# Fitting a minibinder to a HotDog domain

How can a helical protein grip a surface that mixes greasy side chains with polar backbone? Covering the former sheds water favorably, but covering the latter can strand hydrogen-bonding groups without partners. The target here is a bacterial HotDog ACOT-type domain-containing protein, and the binder has 84 residues.

Target sequence: MKKPRVVESGRSRSGASMPYARAGDQGEARGIMTRDATTDEAARPQGDLTVRTIAMPADTNANGDIFGGWVMSQMDQAGGIAGVERAQGRVVTVAVDGMTFLRPVRVGDVLCVYTQVVGTGRTSMRIQIEAWARRFRTQTREKVTVGVFTFVAIDDEGRPRPIPPAAPGLSP

Starting binder: MAEEEIEERFKRIRELIEELKEVLESKGLGPESPEYKSFINFFRKARERIMALFNHGMSPEDIIQALKSLERSIESTIKWKRKH

Computed backbone of the complex, before any changes:
Amino acid sequence: MKKPRVVESGRSRSGASMPYARAGDQGEARGIMTRDATTDEAARPQGDLTVRTIAMPADTNANGDIFGGWVMSQMDQAGGIAGVERAQGRVVTVAVDGMTFLRPVRVGDVLCVYTQVVGTGRTSMRIQIEAWARRFRTQTREKVTVGVFTFVAIDDEGRPRPIPPAAPGLSP
Amino acid sequence: MAEEEIEERFKRIRELIEELKEVLESKGLGPESPEYKSFINFFRKARERIMALFNHGMSPEDIIQALKSLERSIESTIKWKRKH
């Protein structure tokens, strides 16, 4: 059984690229907030959870901070997973657009990477990728890095290959 | 004209990658560090993939758009690393 990977969103990535985790979501786990008004579309991850991993000491730079290249590599891996599923075959990353490093990731954080195919051309696709950190100490979620990755579908010789049509009867 | 623009953008990407190396080194991150390797390898591989796709017949317009996106990504990374 396959889960749908296309998520409709009413927001452009450029207009909402800077939100961080909502205040009070972990406070709702304490049973106080029963009201409906805490939801902000910008404060919720967009797309399918595709990679989840823990930031470990081995992923730190010489200063003990989780380095941004590691986060970018996790986002690239997630995009590749989503891309292979959409293209029904091999893909390669050729570019990132709008890459924004919003907040640092720290040891012990859970990095959650969400993917959403937001456009396709004949051989290429654009995948919006959001990396969120669940903070070890506070259990709050914060968007830490975002970007739109461009993948090209390729054949076994590395030539550009047409992307198959989206599945019928579901979202485009 | 498209060929000239493609050549110029590949040259600029090489220059941006060298600038990123310099920025990383100024932060004490040499070629052996995982952070240096992850950024530099990502951008070098993206450049190599675009070149391979161009050689395999991907349209000049699509190549130029990919190159522009890669340029912006490296520039954004440089700007961020200078601040952090």
């Amino acid at each position: 059984m396959k889960k749908p990977r296309v998520v409709e969103s009413g927001r452009s990535r450029s207009g909402a690229s800077m939100p961080y985790a909502r205040a009070g979501d972990q406070g709702e786990a304490r049973g106080i907030m029963t009201r409906d008004a805490t939801t902000d579309e910008a404060a919720r991850p967009q797309g399918d959870l595709t990679v989840r991993t823990i930031a470990m000491p081995a992923d730190t730079n010489a200063n003990g901070d989780i380095f941004g290249g590691w986060v970018m590599s996790q986002m690239d891996q997630a995009g590749g997973i989503a891309g292979v599923e959409r293209a029904q075959g091999r893909v390669v990353t050729v570019a990132v657009d709008g890459m924004t490093f919003l907040r640092p990731v720290r040891v012990g954080d859970v990095l959650c990477v969400y993917t959403q195919v937001v456009g396709t051309g004949r051989t290429s696709m654009r995948i919006q990728i959001e990396a969120w950190a669940r903070r070890f100490r506070t259990q709050t979620r914060e968007k830490v890095t975002v970007g739109v990755f461009t993948f090209v579908a390729i054949d076994d010789e590395g030539r550009p290959r047409p992307i198959p049509p989206a599945a019928p009867g579901l979202s485009p | 004209m498209a060929e000239e623009e493609i050549e110029e953008r590949f040259k600029r990407i090489r220059e941006l990658i060298e600038e990123l190396k310099e920025v990383l080194e100024s932060k004490g991150l040499g070629p052996e560090s995982p952070e240096y390797k992850s950024f530099i390898n990502f951008f070098r591989k993206a450049r190599e993939r675009i070149m391979a796709l161009f050689n395999h017949g991907m349209s000049p317009e699509d190549i130029i758009q990919a190159l522009k996106s890669l340029e912006r990504s490296i520039e954004s990374t440089i700007k961020w690393k200078r601040k952090h």

Every structure and every change in binding described here is computed, not measured. Each design makes replacements in the working design, the best binder so far, and is compared with it.

## The core of the interface

Binder Phe42, on helix 2, nestles among target Met72, Asp76, Thr93, Val96 and Phe149, while binder Leu53 touches target Val152 and Pro160. How does a design with Phe42 to Arg and Leu53 to Val stack up?

Prediction: Far behind. No reliable bound arrangement emerges. Burying a charge in a largely nonpolar pocket is a plausible cause, but the shortened side chain at 53 may also contribute.

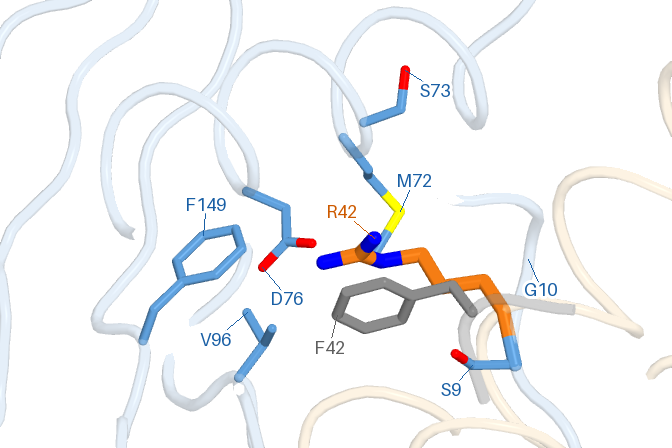
Phe42 to Arg near target Met72, Asp76, Val96 and Phe149, with the old side chain gray, the new one orange and target residues blue. The close-ups each come from a single predicted structure, whose polar contacts are dashed; the discussion ignores those that don't recur across predictions.

Binder Leu70, on helix 3, only grazes target Val94, Ala95 and Val96. Does binding survive Leu70 to Asn intact?

Prediction: Yes, and it improves. Asn70 hydrogen-bonds to the backbone of Val94 and Val96 and rests against Ala95. Its amide probably satisfies strand backbone groups that leucine cannot. This becomes the working design.

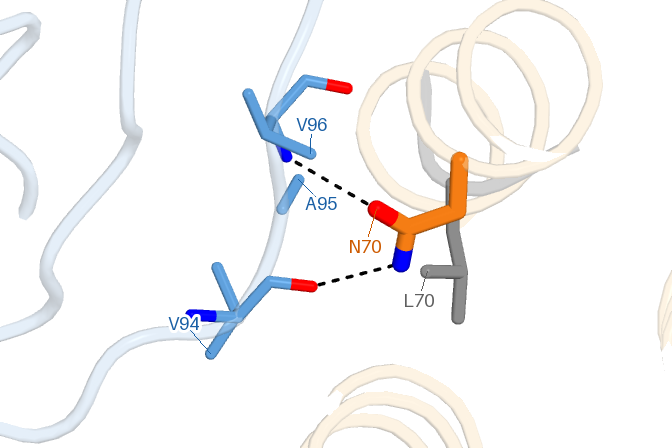
Leu70 to Asn beside target Val94, Ala95 and Val96.

## The rim near target Phe67 and its neighbors

On binder helix 2, Glu35 lies against target Phe67, and Phe43 against target Met72 and Val96. Is Glu35 to Lys with Phe43 to Asn an upgrade?

Prediction: No, a large downgrade, with no dependable placement on the target. The charge reversal, the lost aromatic ring or both could be responsible.

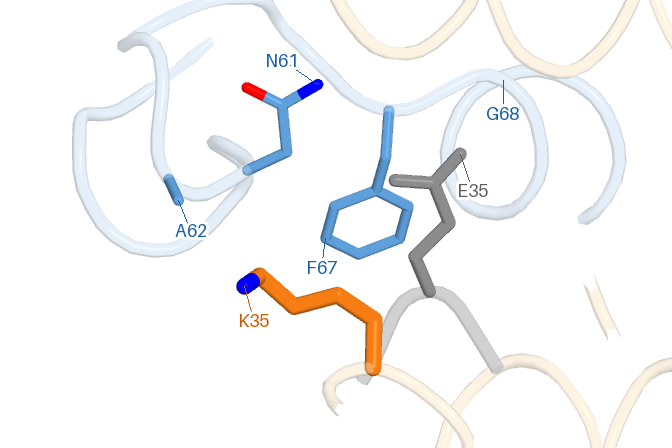
Glu35 to Lys, overlaid on the earlier design's pose, near target Asn61, Ala62, Phe67 and Gly68.

Binder Pro34, on helix 2, has no consistent target contact, and Ala66, on helix 3, brushes target Val94 and Ala95. Do Pro34 to Phe and Ala66 to Ile send binding up, down or leave it flat?

Prediction: Flat. Phe34 reaches target Trp70 and Ile66 meets Val94, but the binder shifts, losing hydrogen bonds from its Asn70 to target Val96 and its Ser76 to target Met99. Gains and losses may cancel. Neither replacement is kept.

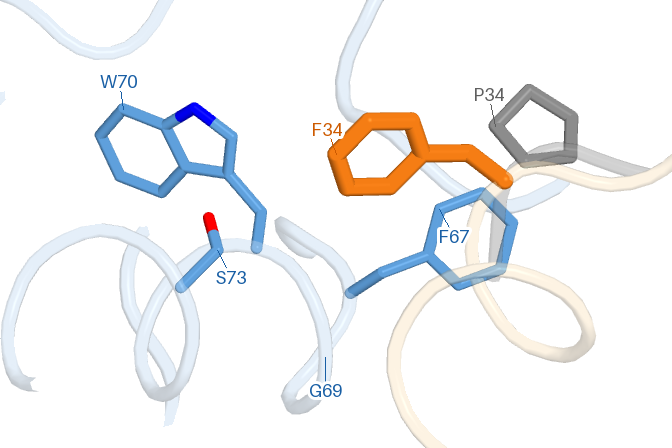
Pro34 to Phe near target Phe67, Gly69 and Trp70.

## Along helix 2

Binder Leu53 covers target Val152 and Pro160. Is it true that a design with Leu53 to Lys outperforms the working design?

Prediction: No, it underperforms badly. Lys53 still touches Pro160 and hydrogen-bonds to the target's Gly158 backbone, but leaves Val152. Nonpolar cover seems to matter more here than the added bond.

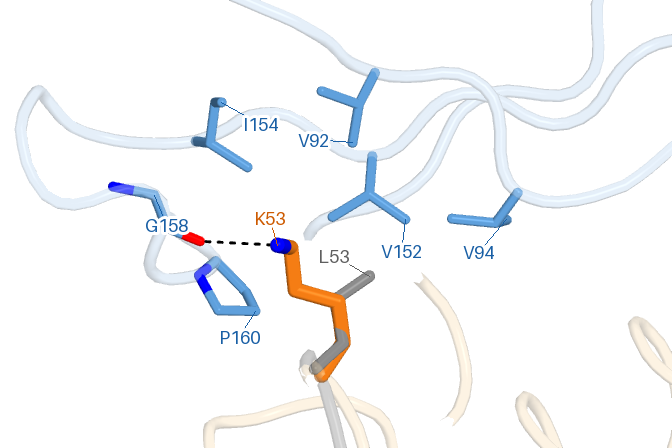
Leu53 to Lys near target Val152, Gly158 and Pro160.

Binder Ile50 leans on target Val94. How does Ile50 to Val stack up?

Prediction: Roughly level. The smaller branched side chain still reaches Val94, which apparently suffices, although binder Ala46 loses touch with that residue. Ile50 stays.

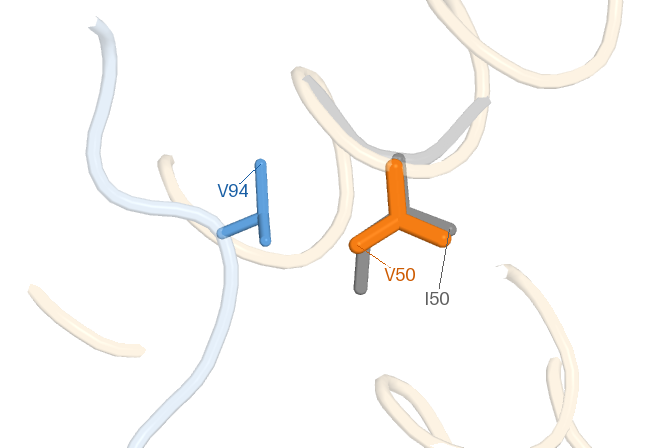
Ile50 to Val beside target Val94.

Binder Phe39 spans target Gly68, Gly69, Met72 and Phe101, and Phe42 fills the neighboring pocket. Does binding survive Phe39 to Trp with Phe42 to Asn?

Prediction: No, it weakens sharply. Trp39 retains the old contacts. Asn42 touches Met72 and hydrogen-bonds to target Ser73 and the Gly69 backbone, but gives up Asp76, Thr93, Val96 and Phe149. An underfilled pocket is a likely reason, though tryptophan's bulk cannot be ruled out.

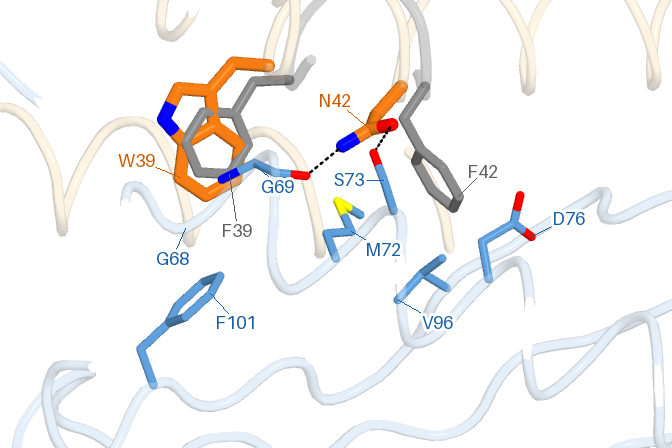
Phe39 to Trp and Phe42 to Asn near target Gly69, Met72, Val96 and Phe101.

Binder Arg49 lies along target Val92 and hydrogen-bonds to the Thr93 backbone. Is Arg49 to Leu an upgrade?

Prediction: No, a steep downgrade. Leu49 merely skims Val92, Thr93 and Val94. It probably lacks both the reach and the hydrogen-bond donors that suit arginine to this strand.

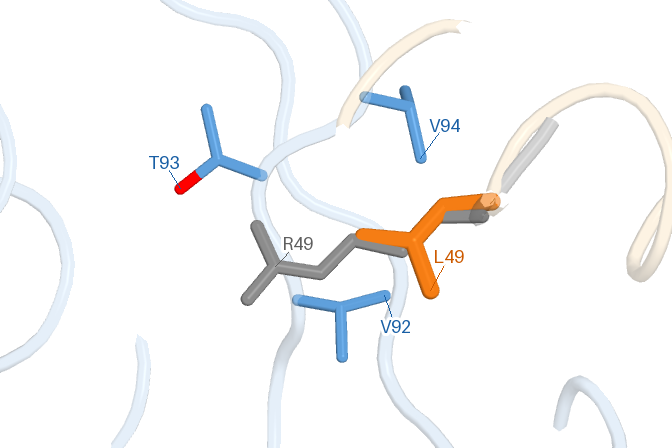
Arg49 to Leu beside target Val92, Thr93 and Val94.

Binder Ala46 touches target Val94. Up, down or flat: what does Ala46 to Ile do to binding?

Prediction: Flat. Ile46 keeps that contact and binder Leu53 gains it, but binder Phe39 loses target Phe101 and Phe42 loses Thr93. The extra bulk seems to redistribute packing without improving it, and Ala46 stays.

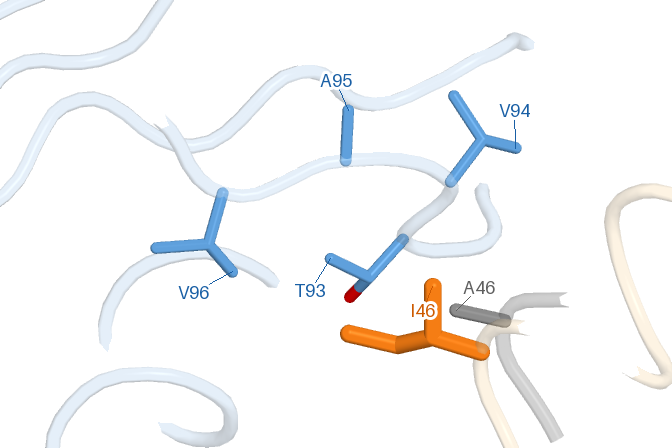
Ala46 to Ile near target Thr93, Val94, Ala95 and Val96.

## The strand face and its flanks

Binder Leu29, in a loop, makes no regular target contact, and Ala66 hardly reaches target Val94 and Ala95. Does a design with Leu29 to Gln and Ala66 to Phe outperform the working design?

Prediction: Yes, it does. Phe66 spreads across target Val94, Thr150 and Val152, while Gln29 only grazes Phe67. The ring plausibly covers more of the strands than alanine or the earlier isoleucine, but neither replacement is tested alone. Both enter the working design.

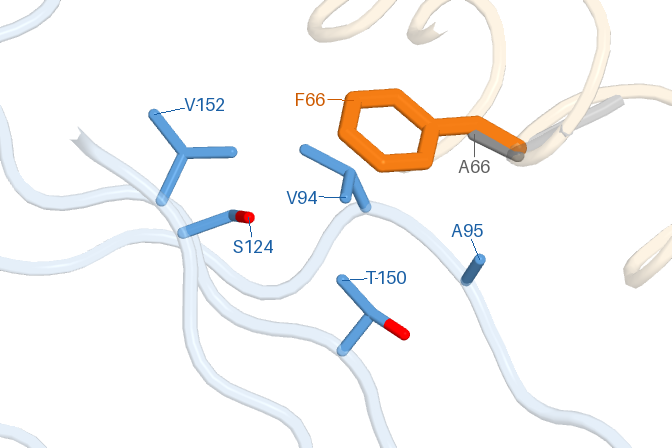
Ala66 to Phe near target Val94, Thr150 and Val152.

Binder Glu35 now touches target Phe67 and also hydrogen-bonds to the backbone of Gly68 and Gly69. How does Glu35 to Ile stack up?

Prediction: Far behind, with no convincing bound pose. Glutamate probably accepts bonds from backbone NH groups at the start of this target helix, which a hydrocarbon side chain cannot do.

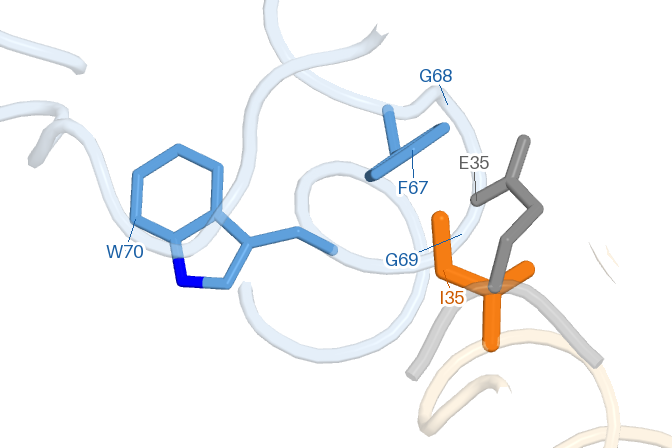
Glu35 to Ile, overlaid on the earlier design's pose, near target Phe67, Gly68 and Gly69.

Binder Ser73, on helix 3, touches target Val96 and hydrogen-bonds to its backbone. Does binding survive Ser73 to Leu?

Prediction: Yes, essentially unchanged. Leu73 gives up the bond but contacts both Val96 and Met99, perhaps an even trade. Ser73 is retained.

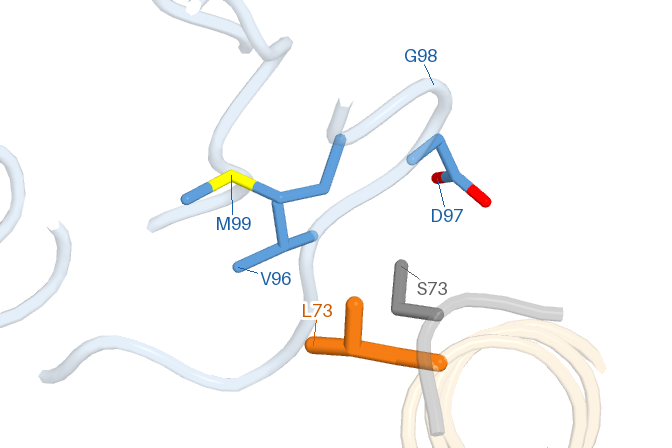
Ser73 to Leu near target Val96, Asp97 and Met99.

Binder Ile50 still meets target Val94, while Gln65, on helix 3, has no lasting target contact. Is Ile50 to Val with Gln65 to Ser an upgrade?

Prediction: No, more of a sidegrade. Val50 again holds Val94 and Ser65 finds no steady partner, so the interface changes little. Neither is carried forward.

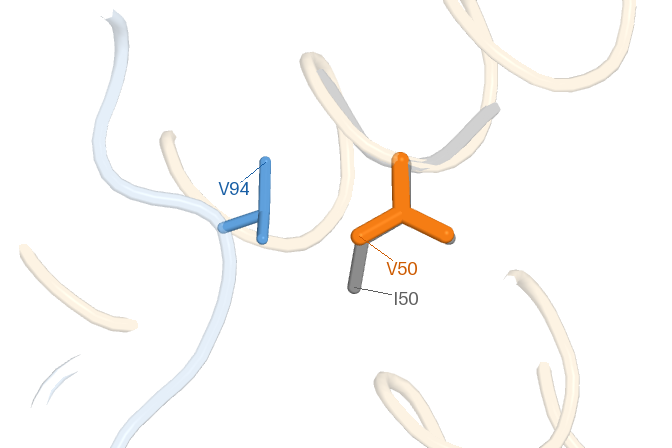
Ile50 to Val next to target Val94.

Binder Glu35 sits against target Phe67, bonded to the Gly68 and Gly69 backbone. Up, down or flat: what does Glu35 to Tyr do to binding?

Prediction: Far down, and the binder has no trustworthy placement. As with isoleucine, and possibly lysine, the missing carboxylate may be the reason. A bulky ring with a hydroxyl appears to be no substitute.

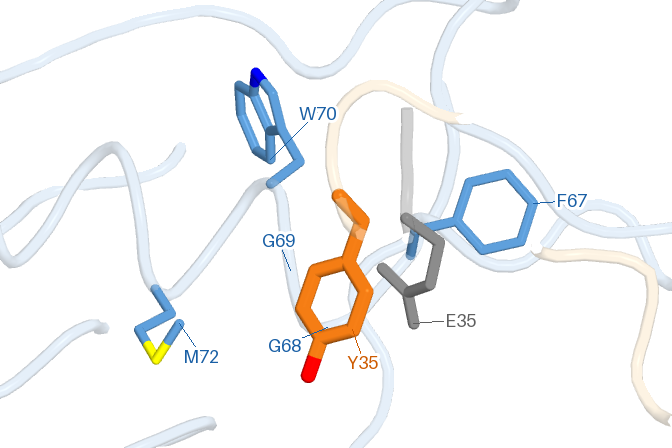
Glu35 to Tyr, overlaid on the earlier design's pose, near target Phe67, Gly68, Gly69 and Trp70.

Binder Leu53 continues to cover target Val152 and Pro160. Does a design with Leu53 to Asp outperform the working design?

Prediction: No, it underperforms. Asp53 keeps Pro160 but loses Val152, and binder Arg49 loses its bond to target Thr93. Since both charges fare poorly, this patch probably prefers a nonpolar partner. Leu53 stays.

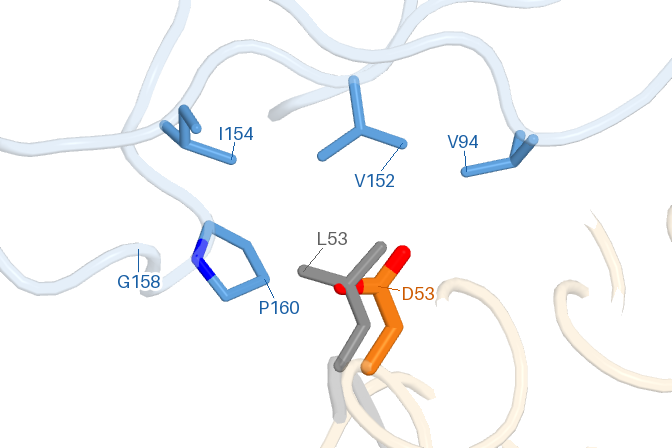
Leu53 to Asp near target Val152, Ile154 and Pro160.

## The whole interface

The best design overall carries Leu29 to Gln, Ala66 to Phe and Leu70 to Asn. It is predicted to bind far better than the starting binder, with a confidently modelled interface.

Final binder: MAEEEIEERFKRIRELIEELKEVLESKGQGPESPEYKSFINFFRKARERIMALFNHGMSPEDIIQFLKSNERSIESTIKWKRKH

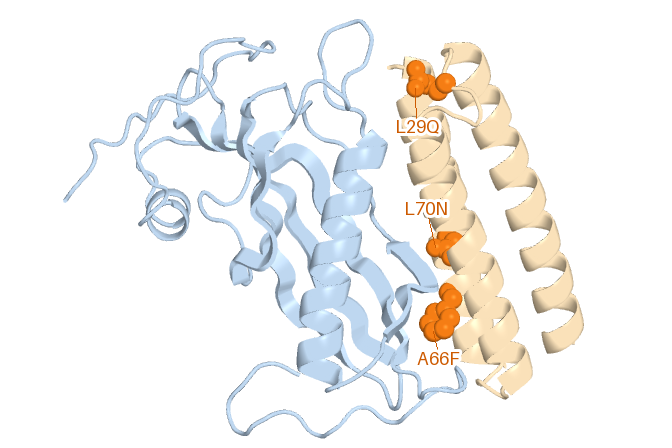
The final complex, with the target pale blue, the binder pale orange and side chains that differ from the start as orange spheres.

What does this target want? The predictions favor polar side chains that reach its backbone: binder Glu35 at Gly68 and Gly69, Arg49 at Thr93, and Asn70 at Val94 and Val96. They also favor nonpolar cover from Leu53 over target Val152 and Pro160. Aromatic rings at binder positions 39, 42, 43 and 66 look well suited, though that evidence comes from paired replacements. Binder Arg72, with a salt bridge to target Asp97, and Trp80, against target Gly68 and Phe101, also take part but are untested.

Binder positions 46, 50 and 73 tolerate the nonpolar alternatives tried, without predicted gain. The predictions argue against replacing Glu35 or Arg49 with hydrophobic residues, putting a charge at 53 and, less certainly, making position 42 polar.